The target is a DUF2716 domain-containing protein from Eubacteriales.

Target sequence: MKIIPQNTENLLWNKLYNEYKFTPKIHGQFEWIKIPNENKTYHKDTPWTDEQEYLINSFLEELVSNEVYAFDWQHDCFLFSPKEYIPFNYEYYDTNRKCNVYFPTYYPNGDYHLFFDPDWNYGIFGNPWKKEIIIMGKILIEKFESNKTNLNIN

Starting minibinder: GVSKRFMLLVLRGQNLLEAIAKKRGLSPEELEKLKDAHHKIADELIDEVDADQSKRAEADRIMKERVDKLKEINNQ

Computed backbone of the complex, before any changes:
Amino acid sequence: MKIIPQNTENLLWNKLYNEYKFTPKIHGQFEWIKIPNENKTYHKDTPWTDEQEYLINSFLEELVSNEVYAFDWQHDCFLFSPKEYIPFNYEYYDTNRKCNVYFPTYYPNGDYHLFFDPDWNYGIFGNPWKKEIIIMGKILIEKFESNKTNLNIN
Amino acid sequence: GVSKRFMLLVLRGQNLLEAIAKKRGLSPEELEKLKDAHHKIADELIDEVDADQSKRAEADRIMKERVDKLKEINNQ
């Protein structure tokens, strides 16, 4: 995994704001994101377990050939491959920037977490304030639908 | 900016307010007022840290103290 260059990050945020109407307000929002592709919203009161995080990762591993963007509102954003083994420790110290770096989980722990492939076919968009997970892409939705019991969602 | 821990504490505070509201039978309007007040406190601390990064640890302590108080209220 790697931190996204600032100019690339800015372009992707602009697409989220302008095309996906991403609105990162905590309250008073009726529709915090408007996904133009086929999508489905799930309610999830509690974070994914580690086993559930790995299951979700396996869906992306099957569907995405290369890499996925991992966006964290107000924090570092990444490009990673679902085939990479994500470290159990989500935090590390960046000696060049002299700060801690947090890799976002698929559950929106602490803020908005947005995952999407570079072609914008598949996405996992999390709102921690409404406890909503929105899945973009028909086949990814089918993976979540087939695994509702294992993911403890409805 | 603020730490990821700070944002996790803000979220925990919201979850505690929701639990308090359910336990005490507060209306949706009463709960929204409590959430609004909570998030205004968080926004103020975020603005302070954005203006002065040395205040990051202080912001964490203030929000932790607030969350601890909400935990006590929820246990009553």

Every structure and change in binding described here comes from a computer model judging predicted interfaces, not from measurement.

## K4Y

Q: In the binder's first helix, Lys4 forms a salt bridge with the target's Asp72, rests against His75 and Tyr102, and hydrogen-bonds to His113 and the Asn109 backbone. What happens with tyrosine there?

A: The mutant underperforms the starting design, our first baseline, in silico. The model cannot place it reliably. A rigid, uncharged ring is probably a poor substitute for lysine's flexible, positive tip.

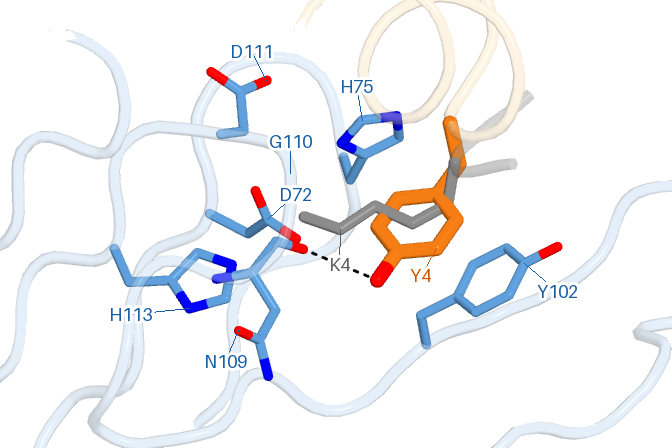
K4Y near the target's Asp72, His75 and Tyr102, with the old side chain gray, the new one orange and target residues blue. Each close-up shows one of several predicted models, with close polar atoms joined by dashes; the description keeps to bonds found in a majority of the models.

## L8A, V10N and Q14E

Q: Along the same helix, Leu8 touches the target's Asn109 and Gly110. Val10 and Gln14 lie against its Trp129, and Gln14 also hydrogen-bonds to that residue's backbone. How does changing all three go?

A: This mutant underperforms by a wide margin in silico, with no dependable binding geometry. Lost hydrophobic surface or the new charge could be responsible, but the substitutions cannot be separated.

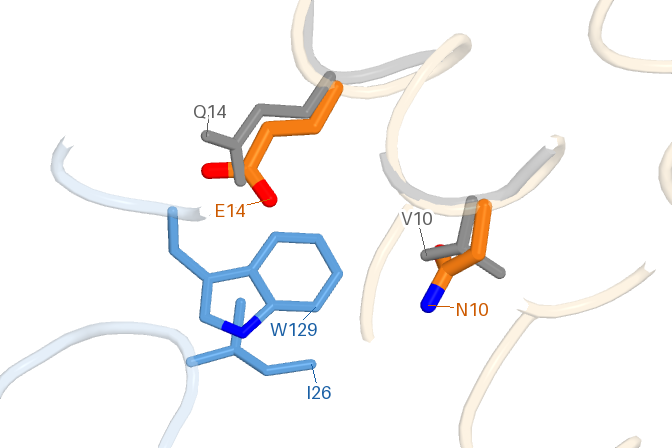
Q14E and V10N, overlaid on the baseline's pose, beside the target's Ile26 and Trp129.

## E18M

Q: Glu18, further along the first helix, makes a salt bridge with the target's Lys131. Can methionine take its place?

A: In silico, the mutant underperforms. Its placement is uncertain, but neutral methionine cannot pair with lysine's charge, which is the likely cost.

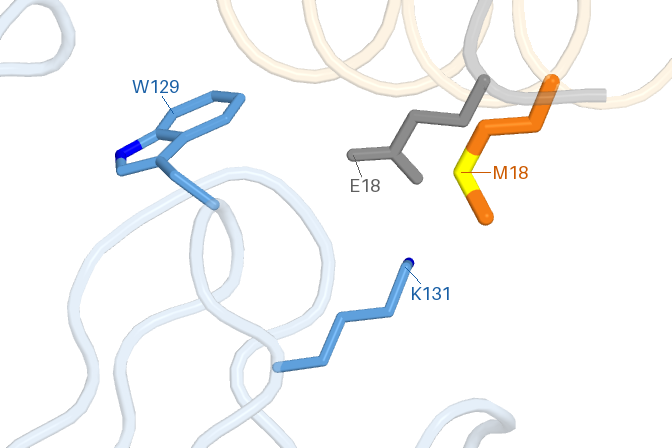
E18M with the target's Trp129 and Lys131.

## Q14K

Q: What if Gln14, which meets both the side chain and backbone of the target's Trp129, becomes lysine?

A: The mutant heavily underperforms in silico, and no trustworthy complex emerges. Lysine may fail to reproduce the amide's hydrogen bond, and it brings positive charge near the target's Lys131.

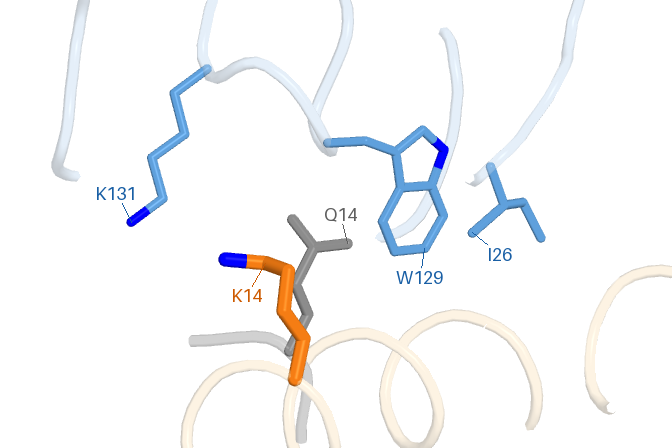
Q14K with the target's Ile26, Trp129 and Lys131.

## G1R

Q: Gly1, in the binder's N-terminal loop, has no consistent contact with the target. What does arginine do here?

A: It greatly outperforms glycine in silico, and G1R joins the baseline. Arg1 lies along the target's Gln74 and His75, hydrogen-bonds to the His75 backbone and forms a salt bridge with Asp76. The binder's Val2 now engages Gln74 and its Met7 reaches Trp73, although Lys4 releases His113. The long, charged side chain seems to anchor a previously idle end.

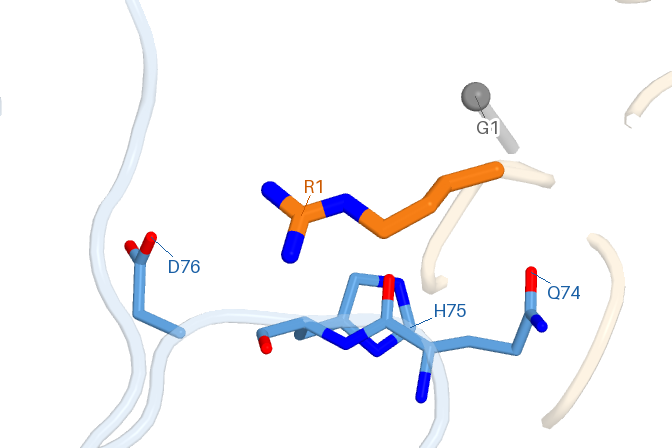
G1R with the target's Gln74, His75 and Asp76.

## K4L

Q: In this baseline, Lys4 pairs with the target's Asp72, touches His75 and Tyr102, and bonds to His75 through its own backbone. How does leucine compare?

A: Leucine underperforms in silico. It keeps the His75 and Tyr102 contacts but loses the salt bridge, and the binder's Gln14 slips off the Trp129 side chain. Together with K4Y, this suggests that the site favors a positive group over hydrophobic bulk alone.

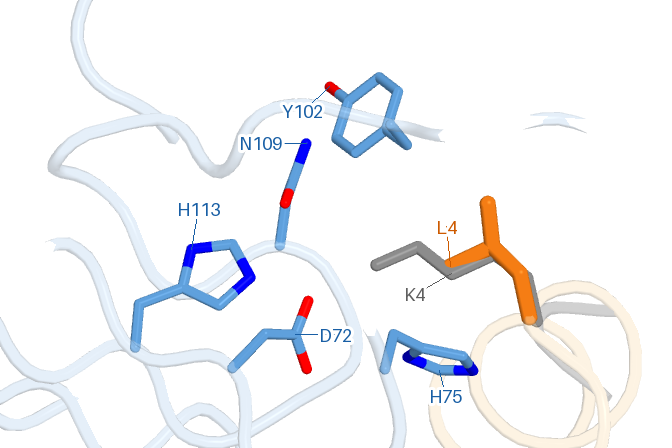
K4L with the target's Asp72, His75 and Tyr102.

## R1N, Q14I and H39M

Q: Arg1 holds the target's Gln74 to Asp76 stretch, Gln14 bonds to Trp129, and His39, in the binder's second helix, sits against Ile26 and His27. What comes of replacing them together?

A: The result underperforms severely in silico and lacks a credible pose. Asparagine has neither arginine's reach nor its charge, and isoleucine's side chain cannot hydrogen-bond, but each substitution's share is unknown.

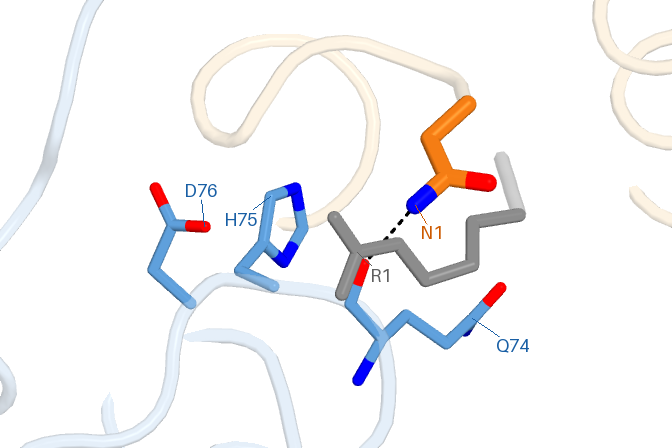
R1N with the target's Gln74, His75 and Asp76.

## E18M, D43E and I46Q

Q: Glu18 pairs with the target's Lys131. In the second helix, Asp43 nestles against the target's Lys25 and bonds to the backbones of Ile26 and His27, while Ile46 touches Trp73. How do these three substitutions fare?

A: Together they underperform in silico. Met18 touches Lys131 without a salt bridge, Glu43 trades the backbone bonds for a bond to His27, and Gln46 leaves Trp73 to bond with Gln74. The binder's N-terminus also loses contacts. E18M was unfavorable alone, so it plausibly contributes.

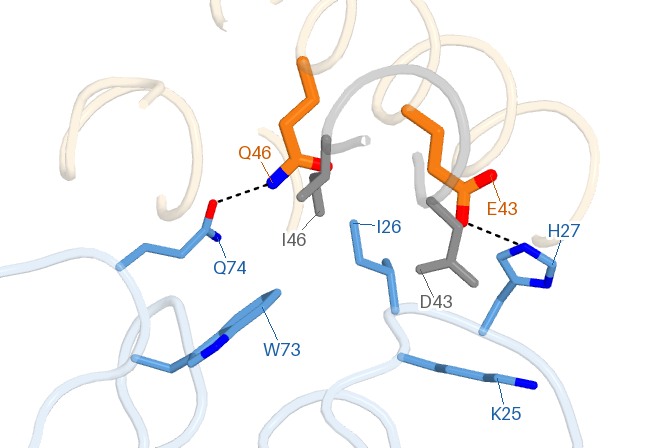
D43E and I46Q with the target's Lys25, Ile26, His27, Trp73 and Gln74.

## L8S

Q: Leu8 now only grazes the target's Asn109 and Gly110. What is the effect of a small, polar serine?

A: The serine mutant underperforms in silico. Its own contact is similarly faint, but the binder's Arg1, Val2 and Met7 lose packing around the target's Gln74 and His75. Leucine may help shape or position the helix, since its direct contacts explain little.

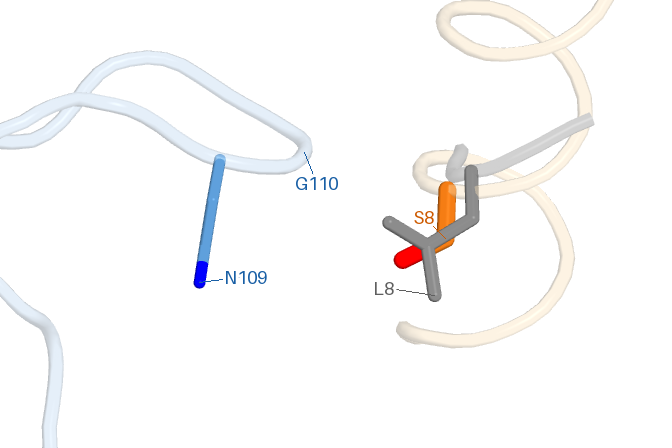
L8S with the target's Asn109 and Gly110.

## L11A

Q: Leu11, in the first helix, leans on the target's Pro128 and Trp129. What happens when it shrinks to alanine?

A: The mutant roughly matches the baseline in silico, and leucine stays. Ala11 merely brushes the target's Gly110 and Trp129, and the binder's Asp36 loses its hydrogen bond to His27. Leucine's packing apparently matters less than it looks.

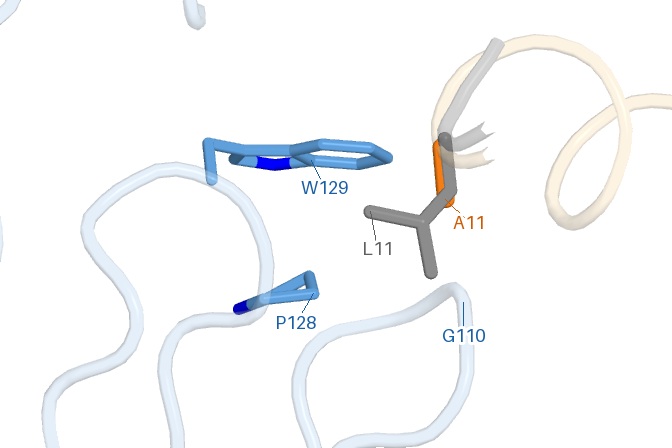
L11A with the target's Gly110, Pro128 and Trp129.

## V2L

Q: Val2, in the N-terminal loop, touches the target's Gln74 and uses its own backbone to bond with Gln74 and His75. Does the longer leucine suit this spot?

A: V2L underperforms in silico. Only the bond to Gln74 survives at this position, and the binder's Gln14 loses its packing against Trp129. Compact valine may let the loop sit closer to the target.

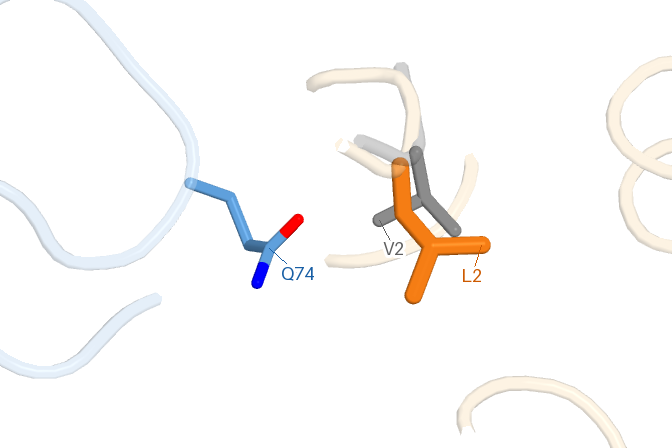
V2L with the target's Gln74.

## V10A, R12E and R61K

Q: Val10 touches the target's Trp129, while Arg12 in the first helix and Arg61 in the third make no lasting target contact. How does this trio of substitutions do?

A: It outperforms the baseline in silico, and all three are carried forward. Ala10 still touches Trp129, while Glu12 and Lys61 stay off the interface. The binder's His39 gains contact with Trp129 and Leu11 with Gly110, as Met7 leaves Trp73, Gln74 and Trp129. A smaller residue 10 might let the helices settle differently, but no substitution can be credited individually.

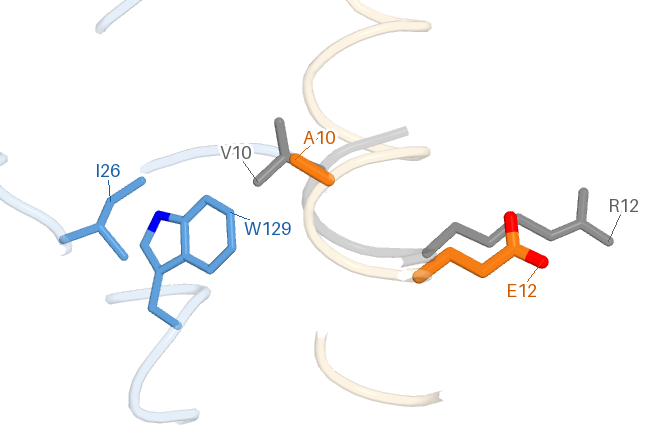
V10A and R12E with the target's Ile26 and Trp129.

## D43E

Q: Asp43 touches the target's Ile26 and bonds to the backbones of Ile26 and His27. What does one extra methylene do when it is the only change?

A: In silico, glutamate underperforms aspartate. The local contacts persist, but the binder's Val2 lets go of Gln74, and Arg1 loses a salt bridge that the baseline now makes with the target's Glu9. Accommodating the longer side chain may shift the whole binder.

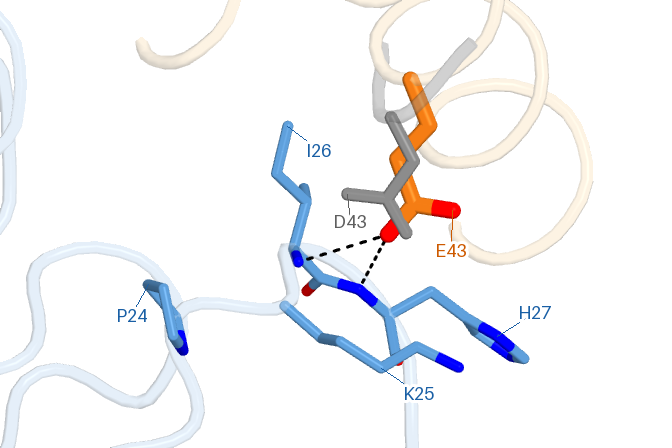
D43E with the target's Lys25, Ile26 and His27.

## Q14Y

Q: Gln14 still lies against the target's Trp129 and bonds to its backbone. What about an aromatic neighbor for that tryptophan?

A: Tyrosine underperforms by a long way in silico. It keeps the packing but loses the hydrogen bond, and a new bond from the binder's His39 to the Ile26 backbone does not compensate. As with Q14K, the likely lesson is that glutamine's amide fits this site particularly well.

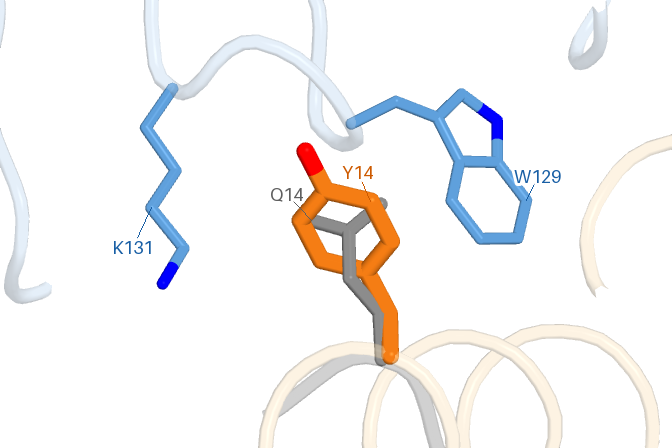
Q14Y with the target's Trp129 and Lys131.

## K4R

Q: Lys4 forms a salt bridge with the target's Asp72 and contacts His75 through both packing and a backbone bond. How does arginine, with the same charge, compare?

A: Arginine strongly outperforms lysine in silico and enters the baseline. Arg4 keeps the backbone bond to His75, and both rests against and hydrogen-bonds to the target's Tyr102. The Asp72 salt bridge is absent, so that pairing appears dispensable. The flat guanidinium probably suits Tyr102 while retaining the charge that leucine and tyrosine lacked.

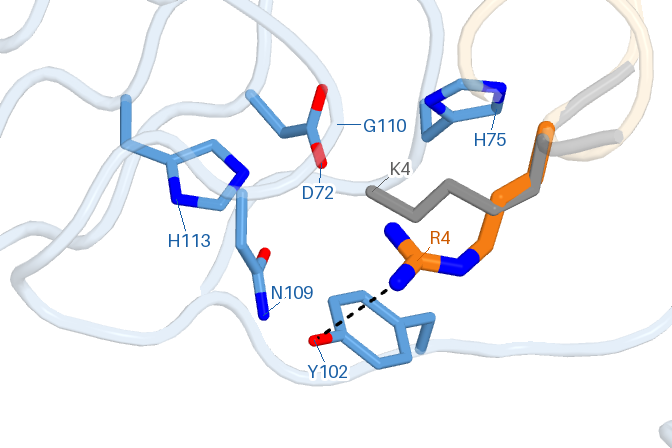
K4R with the target's Asp72, His75 and Tyr102.

## L8A

Q: Leu8 remains in only light contact with the target's Asn109 and Gly110. How does alanine perform as a lone substitution?

A: The mutant underperforms sharply in silico. Ala8 has no steady target contact, and the binder's Arg1 loses its hold on Glu9 and His75, although Arg4 picks up Asp72 and Met7 regains Trp129. As with serine, shrinking this residue seems to unsettle the N-terminus indirectly.

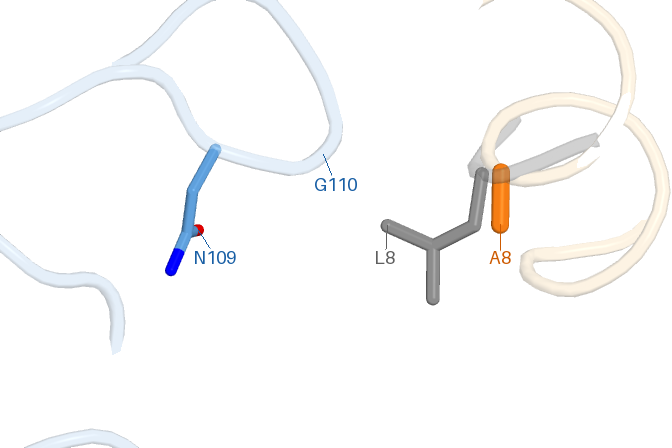
L8A with the target's Asn109 and Gly110.

## A10P

Q: Ala10 sits within the first helix, touching the target's Trp129. What does proline do there?

A: A10P substantially underperforms in silico. Pro10 still touches Trp129, but the binder's Val2 loses its backbone bonds to Gln74 and His75, and Arg1 comes away from the His75 side chain. Proline lacks the backbone NH that a helix relies on, so it probably distorts the helix and displaces the N-terminus.

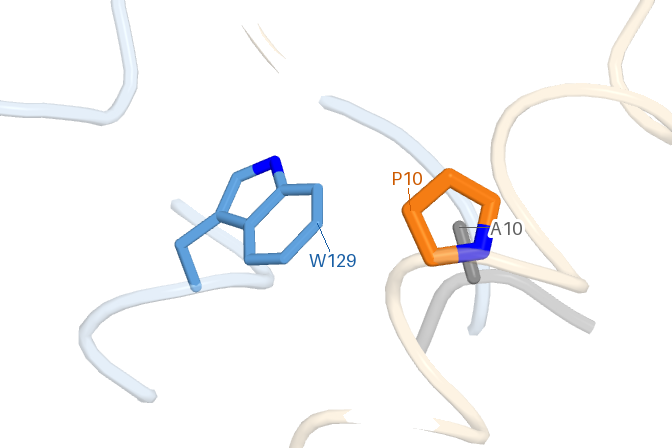
A10P with the target's Trp129.

## What this target wants

The best design carries G1R, K4R, V10A, R12E and R61K. It far outperforms the start in silico, and its interface is predicted with confidence.

Final sequence: RVSRRFMLLALEGQNLLEAIAKKRGLSPEELEKLKDAHHKIADELIDEVDADQSKRAEADKIMKERVDKLKEINNQ

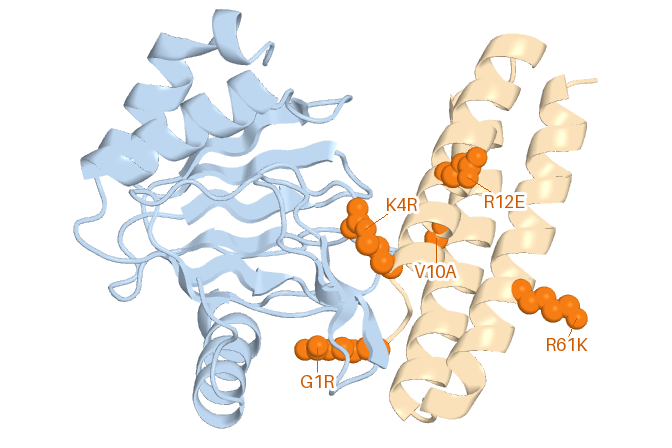
The final complex, with the target pale blue, the binder pale orange and side chains that differ from the start as orange spheres.

The predictions favor a binder anchored at its N-terminus. That means arginine at position 1 for the target's Gln74, His75 and a nearby acidic residue, compact valine at 2, and arginine at 4 against Tyr102. Along the first helix, they favor glutamine at 14 for the backbone of the target's Trp129 and glutamate at 18 for Lys131. Leucine is preferred at 8 despite its slight contact, and alanine is accommodated at 10 and 11.

In the second helix, the model prefers short aspartate at 43 for the backbones of the target's Ile26 and His27. The binder's His39 and Ile46 add packing against the target's Trp129 and Trp73 respectively, although neither was changed alone.

The predictions argue against uncharged bulk at 4, small residues at 8, proline at 10, replacing Gln14, removing the charge at 18 and lengthening residue 2 or 43. Several unfavorable substitutions keep their local contacts while loosening the binder's N-terminus, so check that anchor after any change.